# Questions at the Interface: An Antibody for a Rotaria SAM Domain Protein

The target is a SAM domain-containing protein from Rotaria; the sequence may be one domain of it: MVVSTSLNVVSRRPERFTPSDVAAFVRGIDPSFDSLASRFLQEEIDGKALLLLTTDTLMRHMGLKLGPSLKIVHHIEKLKKT

The starting antibody has a heavy chain (HC) and a light chain (LC), each numbered sequentially from its first residue: VH: QVQLQQSGAELARPGASVKLSCKASGYDLDYSGIQWLKQRPGQGLEWIGAISPGLNATKFTQKFKDKATLTADKSSTTAYMQLSSLASEDSAVYYCARGVRRYGPFAYWGQGTTLTVSS VL: QAVVTQESALTTSPGETVTLTCRSSTGAVTEEDDVNWVQEKPDHLFTGLIGGTSKRIPGVPARFSGSLIGDKAALIITGAQTEDEAIYFCALDLDDDTVFGGGTKLTVL

This is the structural model for those sequences.
């Protein structure tokens, strides 16, 4: 079921994502990622930065566990391909 | 090859609702999403809104937020737009479009669905 | 409400270069507006041409290019062909809304 919030990520190119757009993208991956989305916002990760993230960066610099890191990178790569 | 196939022409009475469909063969409804547009005779295009099922997200213009509802069925790769409380000004051709994420949201278009609202 | 303005009609000849423009009521058009250009041919056949202001969508002929010129976005057709006779729309991403221009009818004689 579609959430009725107005989100720019539905049409904006990833390179133009603001930190708020990136947070929405992360939150959209998994409902349990609310606190993680807030950390992305705190780190001021915009679209250009998002596209540079790797599993290593997420684990070493943001302290994420391997599972969430792999899931986020998978969705970043999917975002690049679509 | 990406093809967008829209449902056939609709005839409706004022006050009714209609549900239009857009099947995106050969396309994962992930992050590119499906855009919806309206074109009235002799007028330009109006953007209604968009849905990205992979991001669990929608967006509407203010004009259409109470008129249109967007849903999607990933298993059939079909997006839907329901228009409610139909009036004569809702008579138009409605299009779905999708983007290539790096190139923007309007790369590929469906053939349009003509909606006629008459008493 | 932002208004996006295009020439209503332009006429060109085969082989000529023609420039279509797209102006915003909110100010100068910039890269942040993420301009798209779309072609409508007879029987409601819509095709995307340009996205991201200047990025040619795959499969689009090289004679189509997009840029910013002064305060406006531009679609440039270098060496127009008779099959380019169509209506051309620009669209701007104005954050909470995507706004289309009224369309330019291009005639190629």
């Amino acid at each position: 079921m579609v959430v009725s919030t107005s989100l720019n990520v539905v049409s904006r190119r990833p390179e133009r994502f603001t930190p708020s757009d990136v947070a929405a993208f992360v939150r959209g991956i998994d409902p349990s990622f609310d606190s993680l989305a807030s950390r992305f916002l705190q780190e001021e990760i915009d679209g250009k930065a998002l596209l540079l993230l790797t599993t290593d960066t997420l684990m070493r610099h943001m302290g994420l566990k391997l599972g969430p890191s792999l899931k986020i990178v998978h969705h970043i790569e999917k975002l690049k391909k679509t | 090859q990406v093809q967008l196939q829209q449902s056939g022409a609709e005839l409706a009475r004022p006050g009714a609702s209609v549900k239009l469909s857009c099947k995106a063969s050969g396309y994962d409804l992930d992050y590119s999403g499906i855009q919806w547009l309206k074109q009235r005779p002799g007028q330009g295009l109006e953007w209604i809104g968009a849905i990205s099922p992979g991001l669990n997200a929608t967006k509407f213009t203010q004009k259409f937020k109470d008129k249109a509802t967007l849903t999607a069925d990933k298993s059939s790769t079909t997006a839907y737009m329901q228009l409610s409380s139909l009036a004569s000004e809702d008579s138009a051709v409605y299009y779905c479009a999708r983007g290539v994420r790096r190139y923007g949201p309007f790369a590929y278009w469906g053939q349009g669905t003509t909606l006629t609202v008459s008493s | 409400q932002a208004v996006v303005t295009q020439e209503s009609a332009l006429t060109t000849s085969p082989g000529e270069t023609v420039t279509l423009t797209c102006r915003s009521s909110t100010g100068a058009v910039t890269e942040e507006d993420d301009v798209n250009w779309v072609q409508e041919k007879p029987d409601h056949l819509f095709t995307g041409l340009i996205g991201g202001t200047s990025k040619r969508i795959p499969g689009v002929p090289a004679r189509f290019s997009g840029s910013l010129i002064g305060d406006k976005a531009a679609l440039i057709i270098t060496g127009a062909q008779t099959e380019d006779e169509a209506i051309y729309f620009c669209a701007l991403d104005l954050d909470d809304d995507t706004v289309f221009g009224g369309g330019t009818k291009l005639t190629v004689l």

Nobody has measured binding here: the structures and the outcomes alike are computed by a structure prediction model.

## The first two heavy-chain loops

Q: If you tried phenylalanine in place of HC Thr58, in CDR-H2, what outcome for binding would you anticipate?

A: Essentially no change is predicted, so the starting design remains the incumbent. The Thr58 side chain hydrogen-bonds to the backbone of target Thr5, and its own backbone pairs with that of target Leu7. Phe58 keeps only light contact with target Leu7 and Val10. Perhaps that nonpolar contact offsets the lost polar ones.

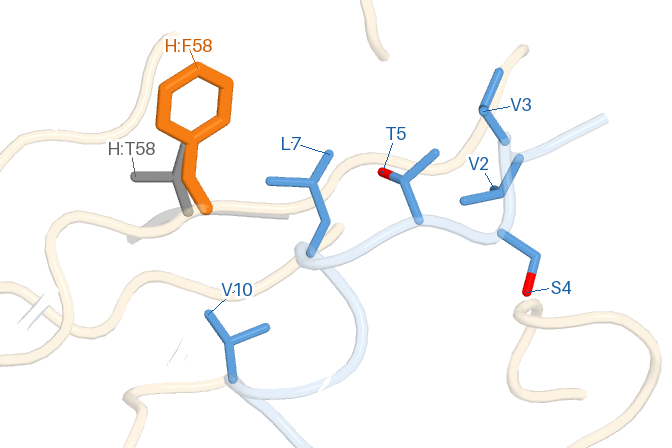
Close-up of phenylalanine (orange) in place of HC Thr58 (gray), with target residues including Thr5, Leu7 and Val10 in blue. Throughout, dashed lines are the polar contacts of just the one model drawn; a bond that most other predictions lack is treated as absent in the text.

Q: What would you expect if phenylalanine in place of HC Leu29, in CDR-H1, were applied to the binder and then tested against the target?

A: Expect roughly unchanged binding, by prediction; the incumbent stays. Neither side chain holds a steady contact with the target. Elsewhere, the side chain of HC Gln35 gains a hydrogen bond to the backbone of target Val10. One nonpolar residue replaces another away from the target, which probably explains the small effect.

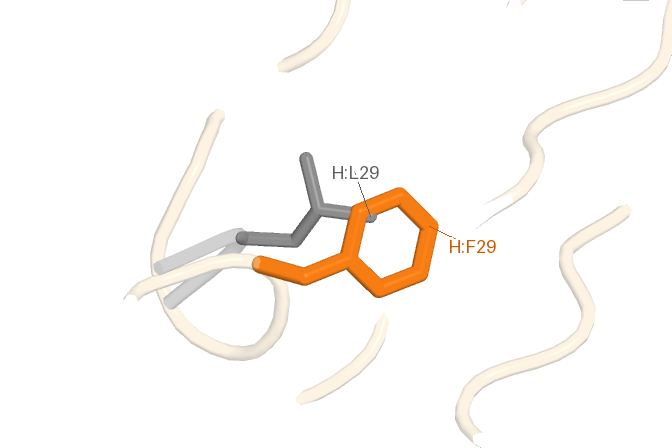
Close-up of phenylalanine in place of HC Leu29, with no target residue close enough to be drawn.

Q: If you have time, could you check for me whether phenylalanine in place of HC Tyr31, in CDR-H1, gives the target a stronger partner than the incumbent?

A: No, an equivalent one is predicted, and the incumbent stays. Tyr31 packs against target Phe25, His75, Lys78 and Leu79, and hydrogen-bonds to His75. Phe31 has no hydroxyl, so that bond goes, but it still packs against His75 and Lys78. The aromatic ring may matter more here than the hydroxyl.

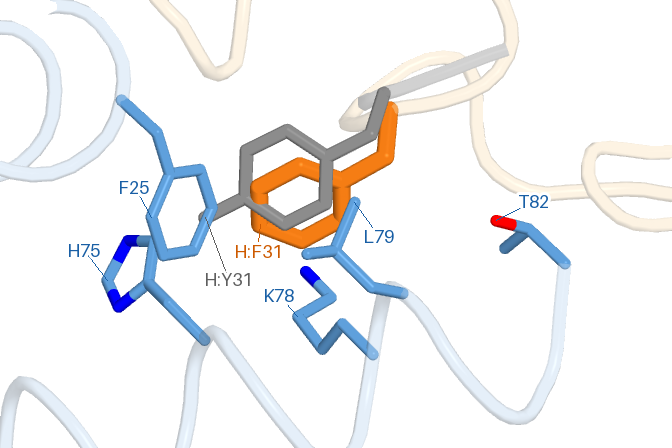
Close-up of phenylalanine in place of HC Tyr31, with target Phe25, His75, Lys78, Leu79 and Thr82.

## The light-chain loops

Q: Might the design with asparagine in place of LC Asp95, in CDR-L3, be expected to bind the target more poorly?

A: No; binding should be similar, the prediction says, and the incumbent is kept. Asp95 forms a salt bridge with target Arg12. Asn95 carries no charge, so the bridge is lost, leaving a light touch on target Asn8. Other acids, LC Asp34 and Asp93, still face the target's arginines, which may cushion the loss.

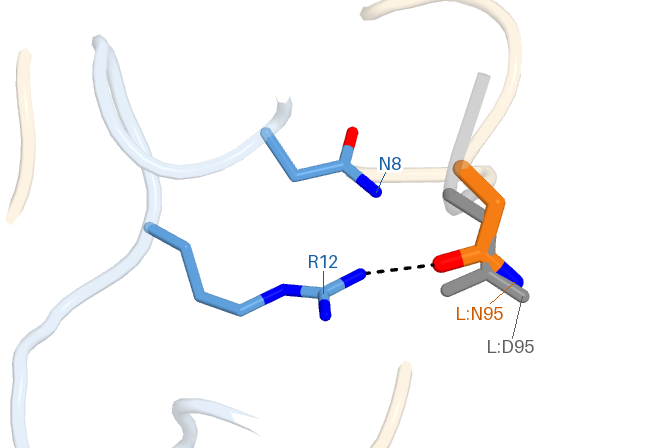
Close-up of asparagine in place of LC Asp95, with target Asn8 and Arg12.

Q: If you tried arginine in place of LC Gly52, in CDR-L2, what outcome for binding would you anticipate?

A: A decline is predicted, and the incumbent stays. Gly52 sits lightly beside target Arg13. The model does not place the new design with confidence, so its contacts cannot be read. A likely reason is charge: the replacement puts a positive side chain close to a positive target residue.

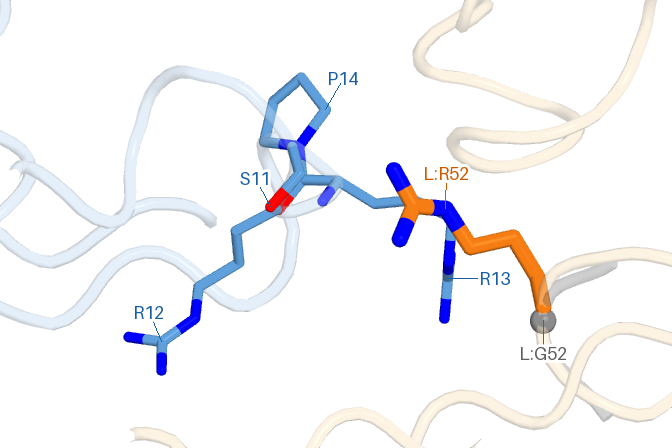
Close-up of arginine in place of LC Gly52, the variant laid onto the earlier design's pose, with target Ser11, Arg12, Arg13 and Pro14.

## The heavy-chain loops, with a light-chain partner

Q: What would you expect if valine in place of HC Thr58, in CDR-H2, were applied to the binder and then tested against the target?

A: Expect roughly unchanged binding, as computed; the incumbent stays. Thr58's hydrogen bonds to target Thr5 and Leu7 disappear, and Val58 only brushes target Leu7 and Val10. As with phenylalanine here, a little nonpolar contact may make up for the lost polar contact.

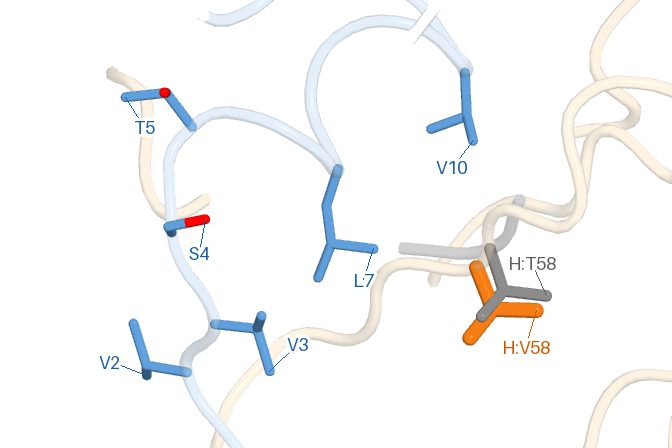
Close-up of valine in place of HC Thr58, with target residues including Thr5, Leu7 and Val10.

Q: If you have time, could you check for me whether leucine in place of HC Gly54 (CDR-H2), asparagine in place of HC Arg102 (CDR-H3) and glutamine in place of LC Asp95 (CDR-L3) together give the target a stronger partner than the incumbent?

A: No, a much weaker one is predicted, so the incumbent stays. Arg102 packs against target Glu15 and forms a salt bridge with it; Asp95 bridges target Arg12; Gly54 only grazes target Gly28. The new pose is not trustworthy enough to read. Losing two charge pairs at once probably hurts, though the three replacements cannot be separated.

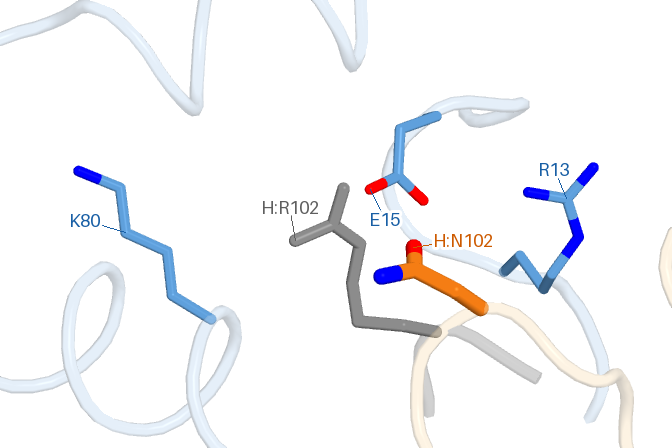
Close-up of asparagine in place of HC Arg102, with target Arg13, Glu15 and Lys80.

Q: Might the design with phenylalanine in place of HC Leu55 (CDR-H2) and aspartate in place of HC Val100 (CDR-H3) be expected to bind the target more poorly?

A: No; it should bind better, by prediction, and it becomes the incumbent. Leu55 packs against target Val9 and Phe25; Phe55 keeps both and adds Phe17. Asp100, like Val100, makes only slight contact. HC Gln35 also gains contacts with target Val10 and Ser11. The larger aromatic side chain plausibly suits this nonpolar patch, but the two replacements share the credit.

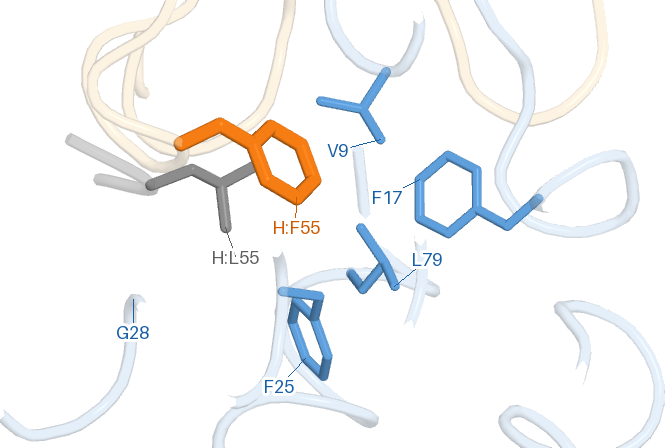
Close-up of phenylalanine in place of HC Leu55, with target Val9, Phe17, Phe25, Gly28 and Leu79.

Q: If you tried glutamine in place of HC Ser32 (CDR-H1), phenylalanine in place of HC Ser52 (CDR-H2) and serine in place of HC Arg101 (CDR-H3) in the binder, what outcome for binding would you anticipate?

A: A steep decline is predicted; the incumbent stays. Yet Gln32 gains hydrogen bonds and packing at target Thr82, and Phe52 packs against Val9 as well as Val10. Ser101 gives up Arg101's salt bridge with target Glu15 but keeps its backbone pairing with Thr82. These contacts do not account for so large a drop, and no single replacement can be blamed.

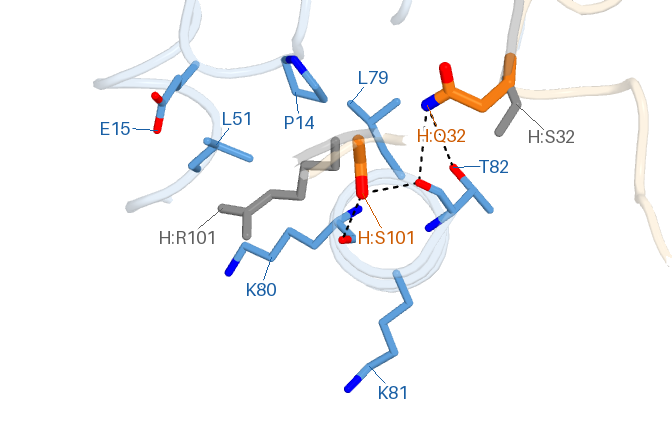
Close-up of serine in place of HC Arg101 and glutamine in place of HC Ser32, with target residues including Pro14, Glu15, Lys80 and Thr82.

Q: What would you expect if isoleucine in place of HC Ser52 (CDR-H2) and leucine in place of HC Gly104 (CDR-H3) were applied to the binder and then tested against the target?

A: Expect much weaker binding, the prediction says; the incumbent stays. Ser52 packs against target Val10, and Gly104 lightly touches target Arg13. No reliable pose emerges for the new design. Both replacements are bulkier than what they displace, so crowding is a possible cause, though neither was tried alone.

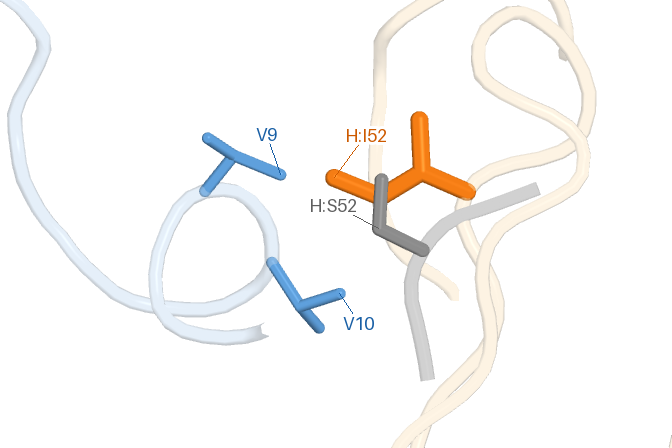
Close-up of isoleucine in place of HC Ser52, with target Val9 and Val10.

## The light chain's third loop and the heavy chain's second

Q: If you have time, could you check for me whether tryptophan in place of LC Thr98, in CDR-L3, gives the target a stronger partner than the incumbent?

A: Yes, a stronger partner is predicted, and this design becomes the incumbent. Thr98 merely grazes target Ser11, whereas the Trp98 side chain hydrogen-bonds to Ser11's backbone. Around it, LC Asp96 gains a hydrogen bond to target Asn8, while LC Asp93 loses its salt bridge with Arg12. Being a single replacement, it earns the credit, perhaps because tryptophan is both large and able to hydrogen-bond.

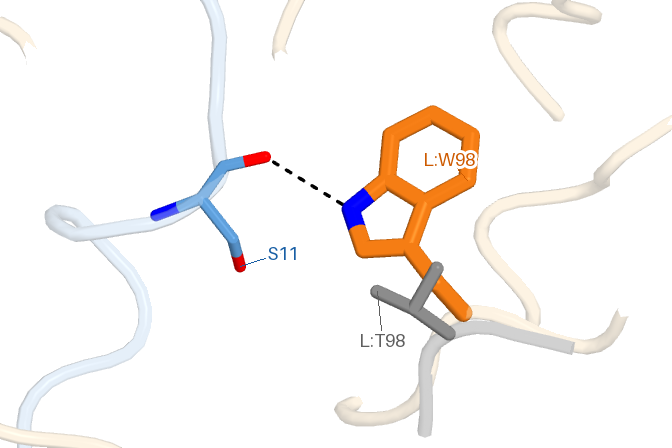
Close-up of tryptophan in place of LC Thr98, with target Ser11.

Q: Might the design with isoleucine in place of HC Phe55 (CDR-H2) and leucine in place of HC Pro105 (CDR-H3) be expected to bind the target more poorly?

A: Yes, poorer binding is expected from the model, and the incumbent stays. Ile55 still packs against target Val9 and Phe25 but loses Phe17 and Leu79. Leu105 gains packing on target Ser11 and Arg12. The lost aromatic contact may outweigh that gain, although the pair is not separated here.

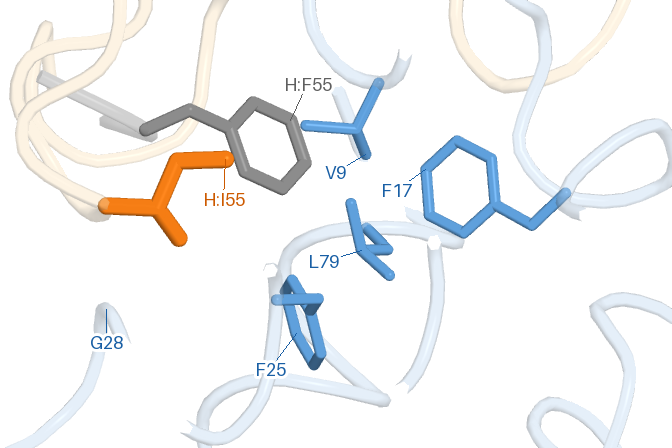
Close-up of isoleucine in place of HC Phe55, with target Val9, Phe17, Phe25, Gly28 and Leu79.

Q: If you tried isoleucine in place of HC Phe55 (CDR-H2) and leucine in place of LC Asp93 (CDR-L3) in the binder, what outcome for binding would you anticipate?

A: A steep decline is predicted; the incumbent stays. Ile55 again loses target Phe17 and Leu79. Leu93 packs against target Ser11, but a negative charge near target Arg12 is gone. HC Gln35, Ala50 and Ser52 also lose their contacts with target Val10. Losing both aromatic contact and favorable charge is a plausible cause, with the shares unknown.

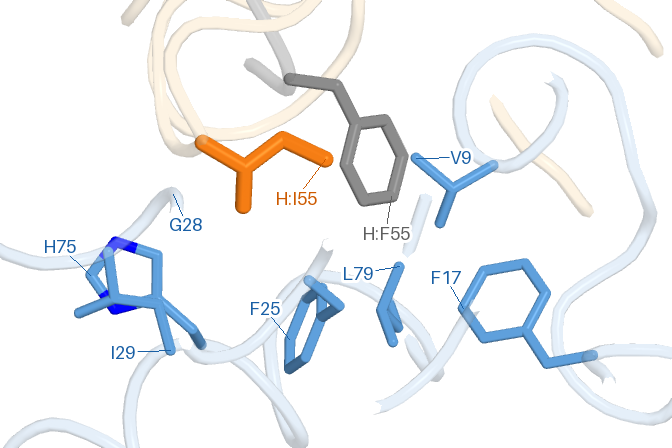
Close-up of isoleucine in place of HC Phe55, with target residues including Val9, Phe17, Phe25 and Leu79.

## The third loops of both chains

Q: What would you expect if leucine in place of HC Asp100, glutamine in place of HC Arg101 (both CDR-H3) and glutamate in place of LC Asp93 (CDR-L3) were applied to the binder and then tested against the target?

A: Expect stronger binding, by prediction; this design becomes the incumbent. Asp93 sits only loosely near target Arg12, while Glu93 forms salt bridges with Arg12 and Arg16. Gln101 keeps its packing on target Pro14 and its backbone pairing with Thr82, and now packs against Leu79. Leu100 barely makes contact. Glutamate's longer acidic side chain may help, but the three replacements arrive together.

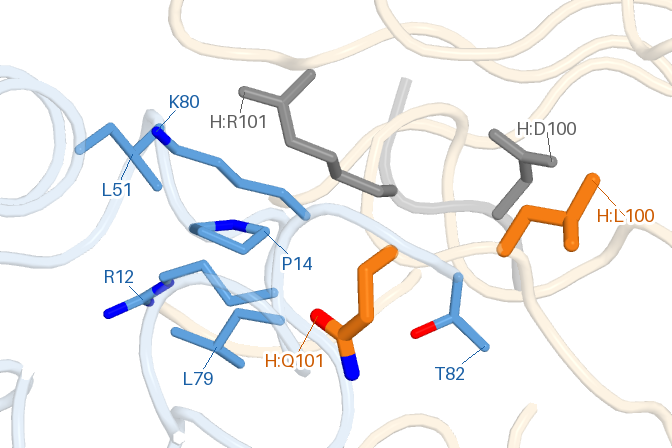
Close-up of glutamine in place of HC Arg101 and leucine in place of HC Asp100, with target residues including Pro14, Leu79, Lys80 and Thr82.

## Around the heavy chain's second and third loops

Q: If you have time, could you check for me whether isoleucine in place of HC Phe55 (CDR-H2), leucine in place of HC Pro105 (CDR-H3) and asparagine in place of LC Asp33 (CDR-L1) together give the target a stronger partner than the incumbent?

A: No, a much weaker one is predicted, and the incumbent stays. Ile55 loses target Val10, Phe17 and Leu79, while Leu105 gains packing on Ser11 and Arg12. Position 33 has no steady target contact before or after. The lost aromatic contact probably contributes, but the contacts do not reveal what the other two replacements add.

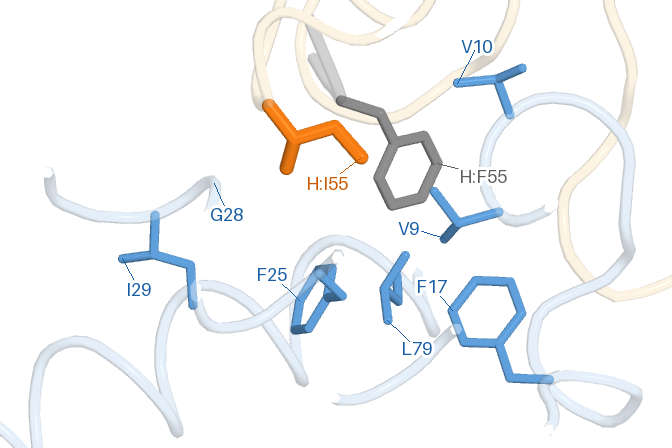
Close-up of isoleucine in place of HC Phe55, with target residues including Val9, Val10, Phe17, Phe25 and Leu79.

Q: Might the design with isoleucine in place of HC Phe55, in CDR-H2, and nothing else, be expected to bind the target more poorly?

A: Yes, poorer binding is predicted; the incumbent stays. Phe55 packs against target Val9, Val10, Phe17, Phe25 and Leu79. Ile55 keeps only Val9 and adds Gly28. New salt bridges, HC Asp28 with target Lys78 and LC Asp34 with Arg16, do not rescue it. Isoleucine is smaller and not aromatic, which likely explains the loss.

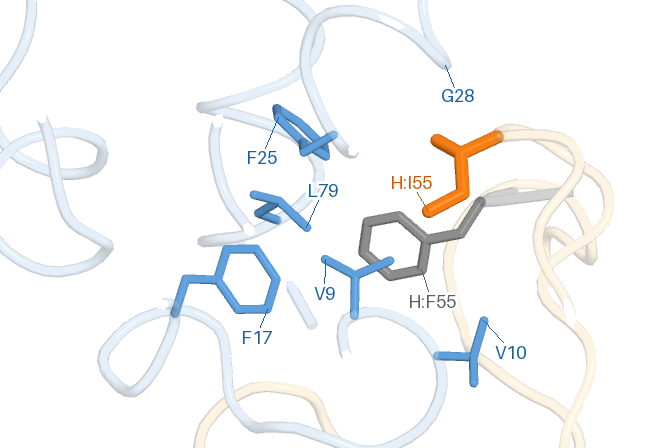
Close-up of isoleucine in place of HC Phe55, with target Val9, Val10, Phe17, Phe25, Gly28 and Leu79.

Q: If you tried alanine in place of HC Gly33 (CDR-H1), leucine in place of HC Pro105 (CDR-H3) and leucine in place of LC Glu93 (CDR-L3) in the binder, what outcome for binding would you anticipate?

A: A decline is predicted, and the incumbent stays. Ala33 newly packs against target Val10, and Leu105 against Ser11, Arg12 and Arg13. Leu93 packs on Ser11 but cannot replace Glu93's salt bridges with Arg12 and Arg16. That lost charge pairing is a likely contributor, though the three are not separated.

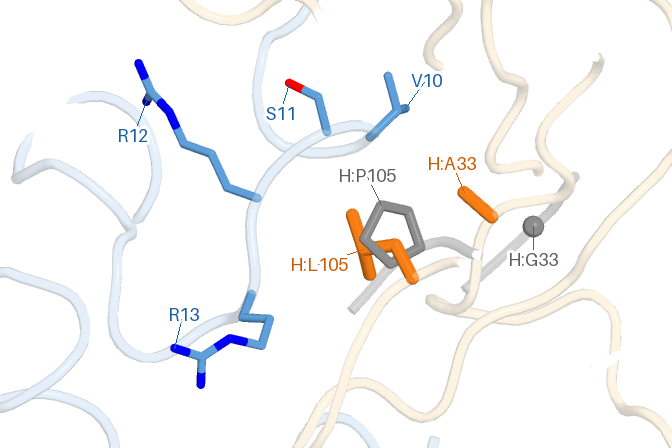
Close-up of leucine in place of HC Pro105 and alanine in place of HC Gly33, with target Val10, Ser11, Arg12 and Arg13.

Q: What would you expect if leucine in place of HC Ser52 (CDR-H2) and leucine in place of HC Pro105 (CDR-H3) were applied to the binder and then tested against the target?

A: Expect much weaker binding, as computed; the incumbent stays. Leu52 still packs against target Val10, and Leu105 gains Ser11, Arg12 and Arg13. Meanwhile HC Phe55 loses Val9, Val10 and Phe17. The bulkier Leu52 may disturb its neighbor Phe55, but the pair cannot be untangled.

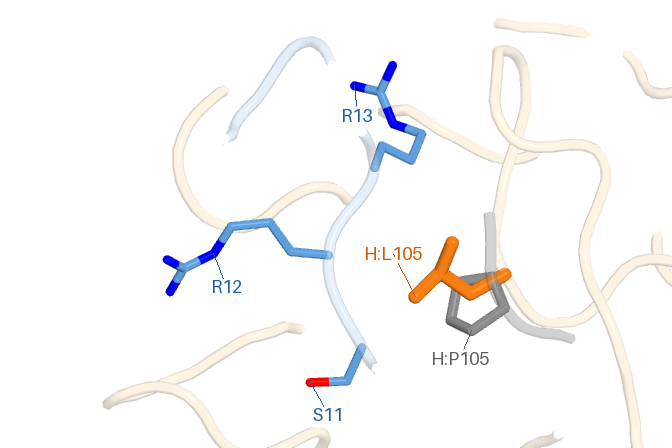
Close-up of leucine in place of HC Pro105, with target Ser11, Arg12 and Arg13.

## The whole interface

The best design overall carries HC Phe55, Leu100 and Gln101 with LC Glu93 and Trp98, and is predicted to bind far better than the start: VH: QVQLQQSGAELARPGASVKLSCKASGYDLDYSGIQWLKQRPGQGLEWIGAISPGFNATKFTQKFKDKATLTADKSSTTAYMQLSSLASEDSAVYYCARGLQRYGPFAYWGQGTTLTVSS VL: QAVVTQESALTTSPGETVTLTCRSSTGAVTEEDDVNWVQEKPDHLFTGLIGGTSKRIPGVPARFSGSLIGDKAALIITGAQTEDEAIYFCALELDDDWVFGGGTKLTVL

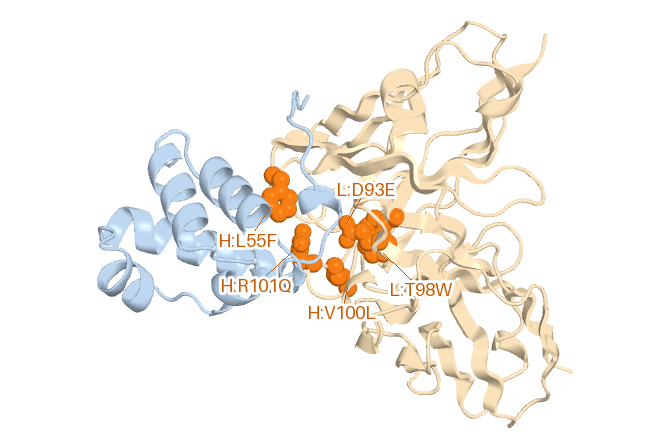
The whole final complex, target pale blue and binder pale orange, with the side chains that differ from the start as orange spheres.

## What this target wants from a binder

The predictions favor a large aromatic side chain at HC 55, facing the target's nonpolar patch of Val9, Val10, Phe17, Phe25 and Leu79. Isoleucine there is predicted weaker even alone. They also favor tryptophan at LC 98, beside target Ser11, the other lesson resting on a single replacement.

Opposite target Arg12, Arg13 and Arg16, they favor acids. Glutamate at LC 93 belongs to the best design, and both leucine versions fare worse, always in company. The acid at LC 95 is less critical: asparagine alone changes little. Arginine at LC 52, near Arg13, is best avoided. HC Arg102 pairs with target Glu15 and is probably worth keeping, though its loss was never isolated.

Keep HC 52 small: phenylalanine, isoleucine and leucine all appear in much weaker designs, though never alone. Leucine at HC 105 gains contacts yet always accompanies a decline, so treat it with caution. HC 58 and HC 31 look more forgiving of the replacements tried.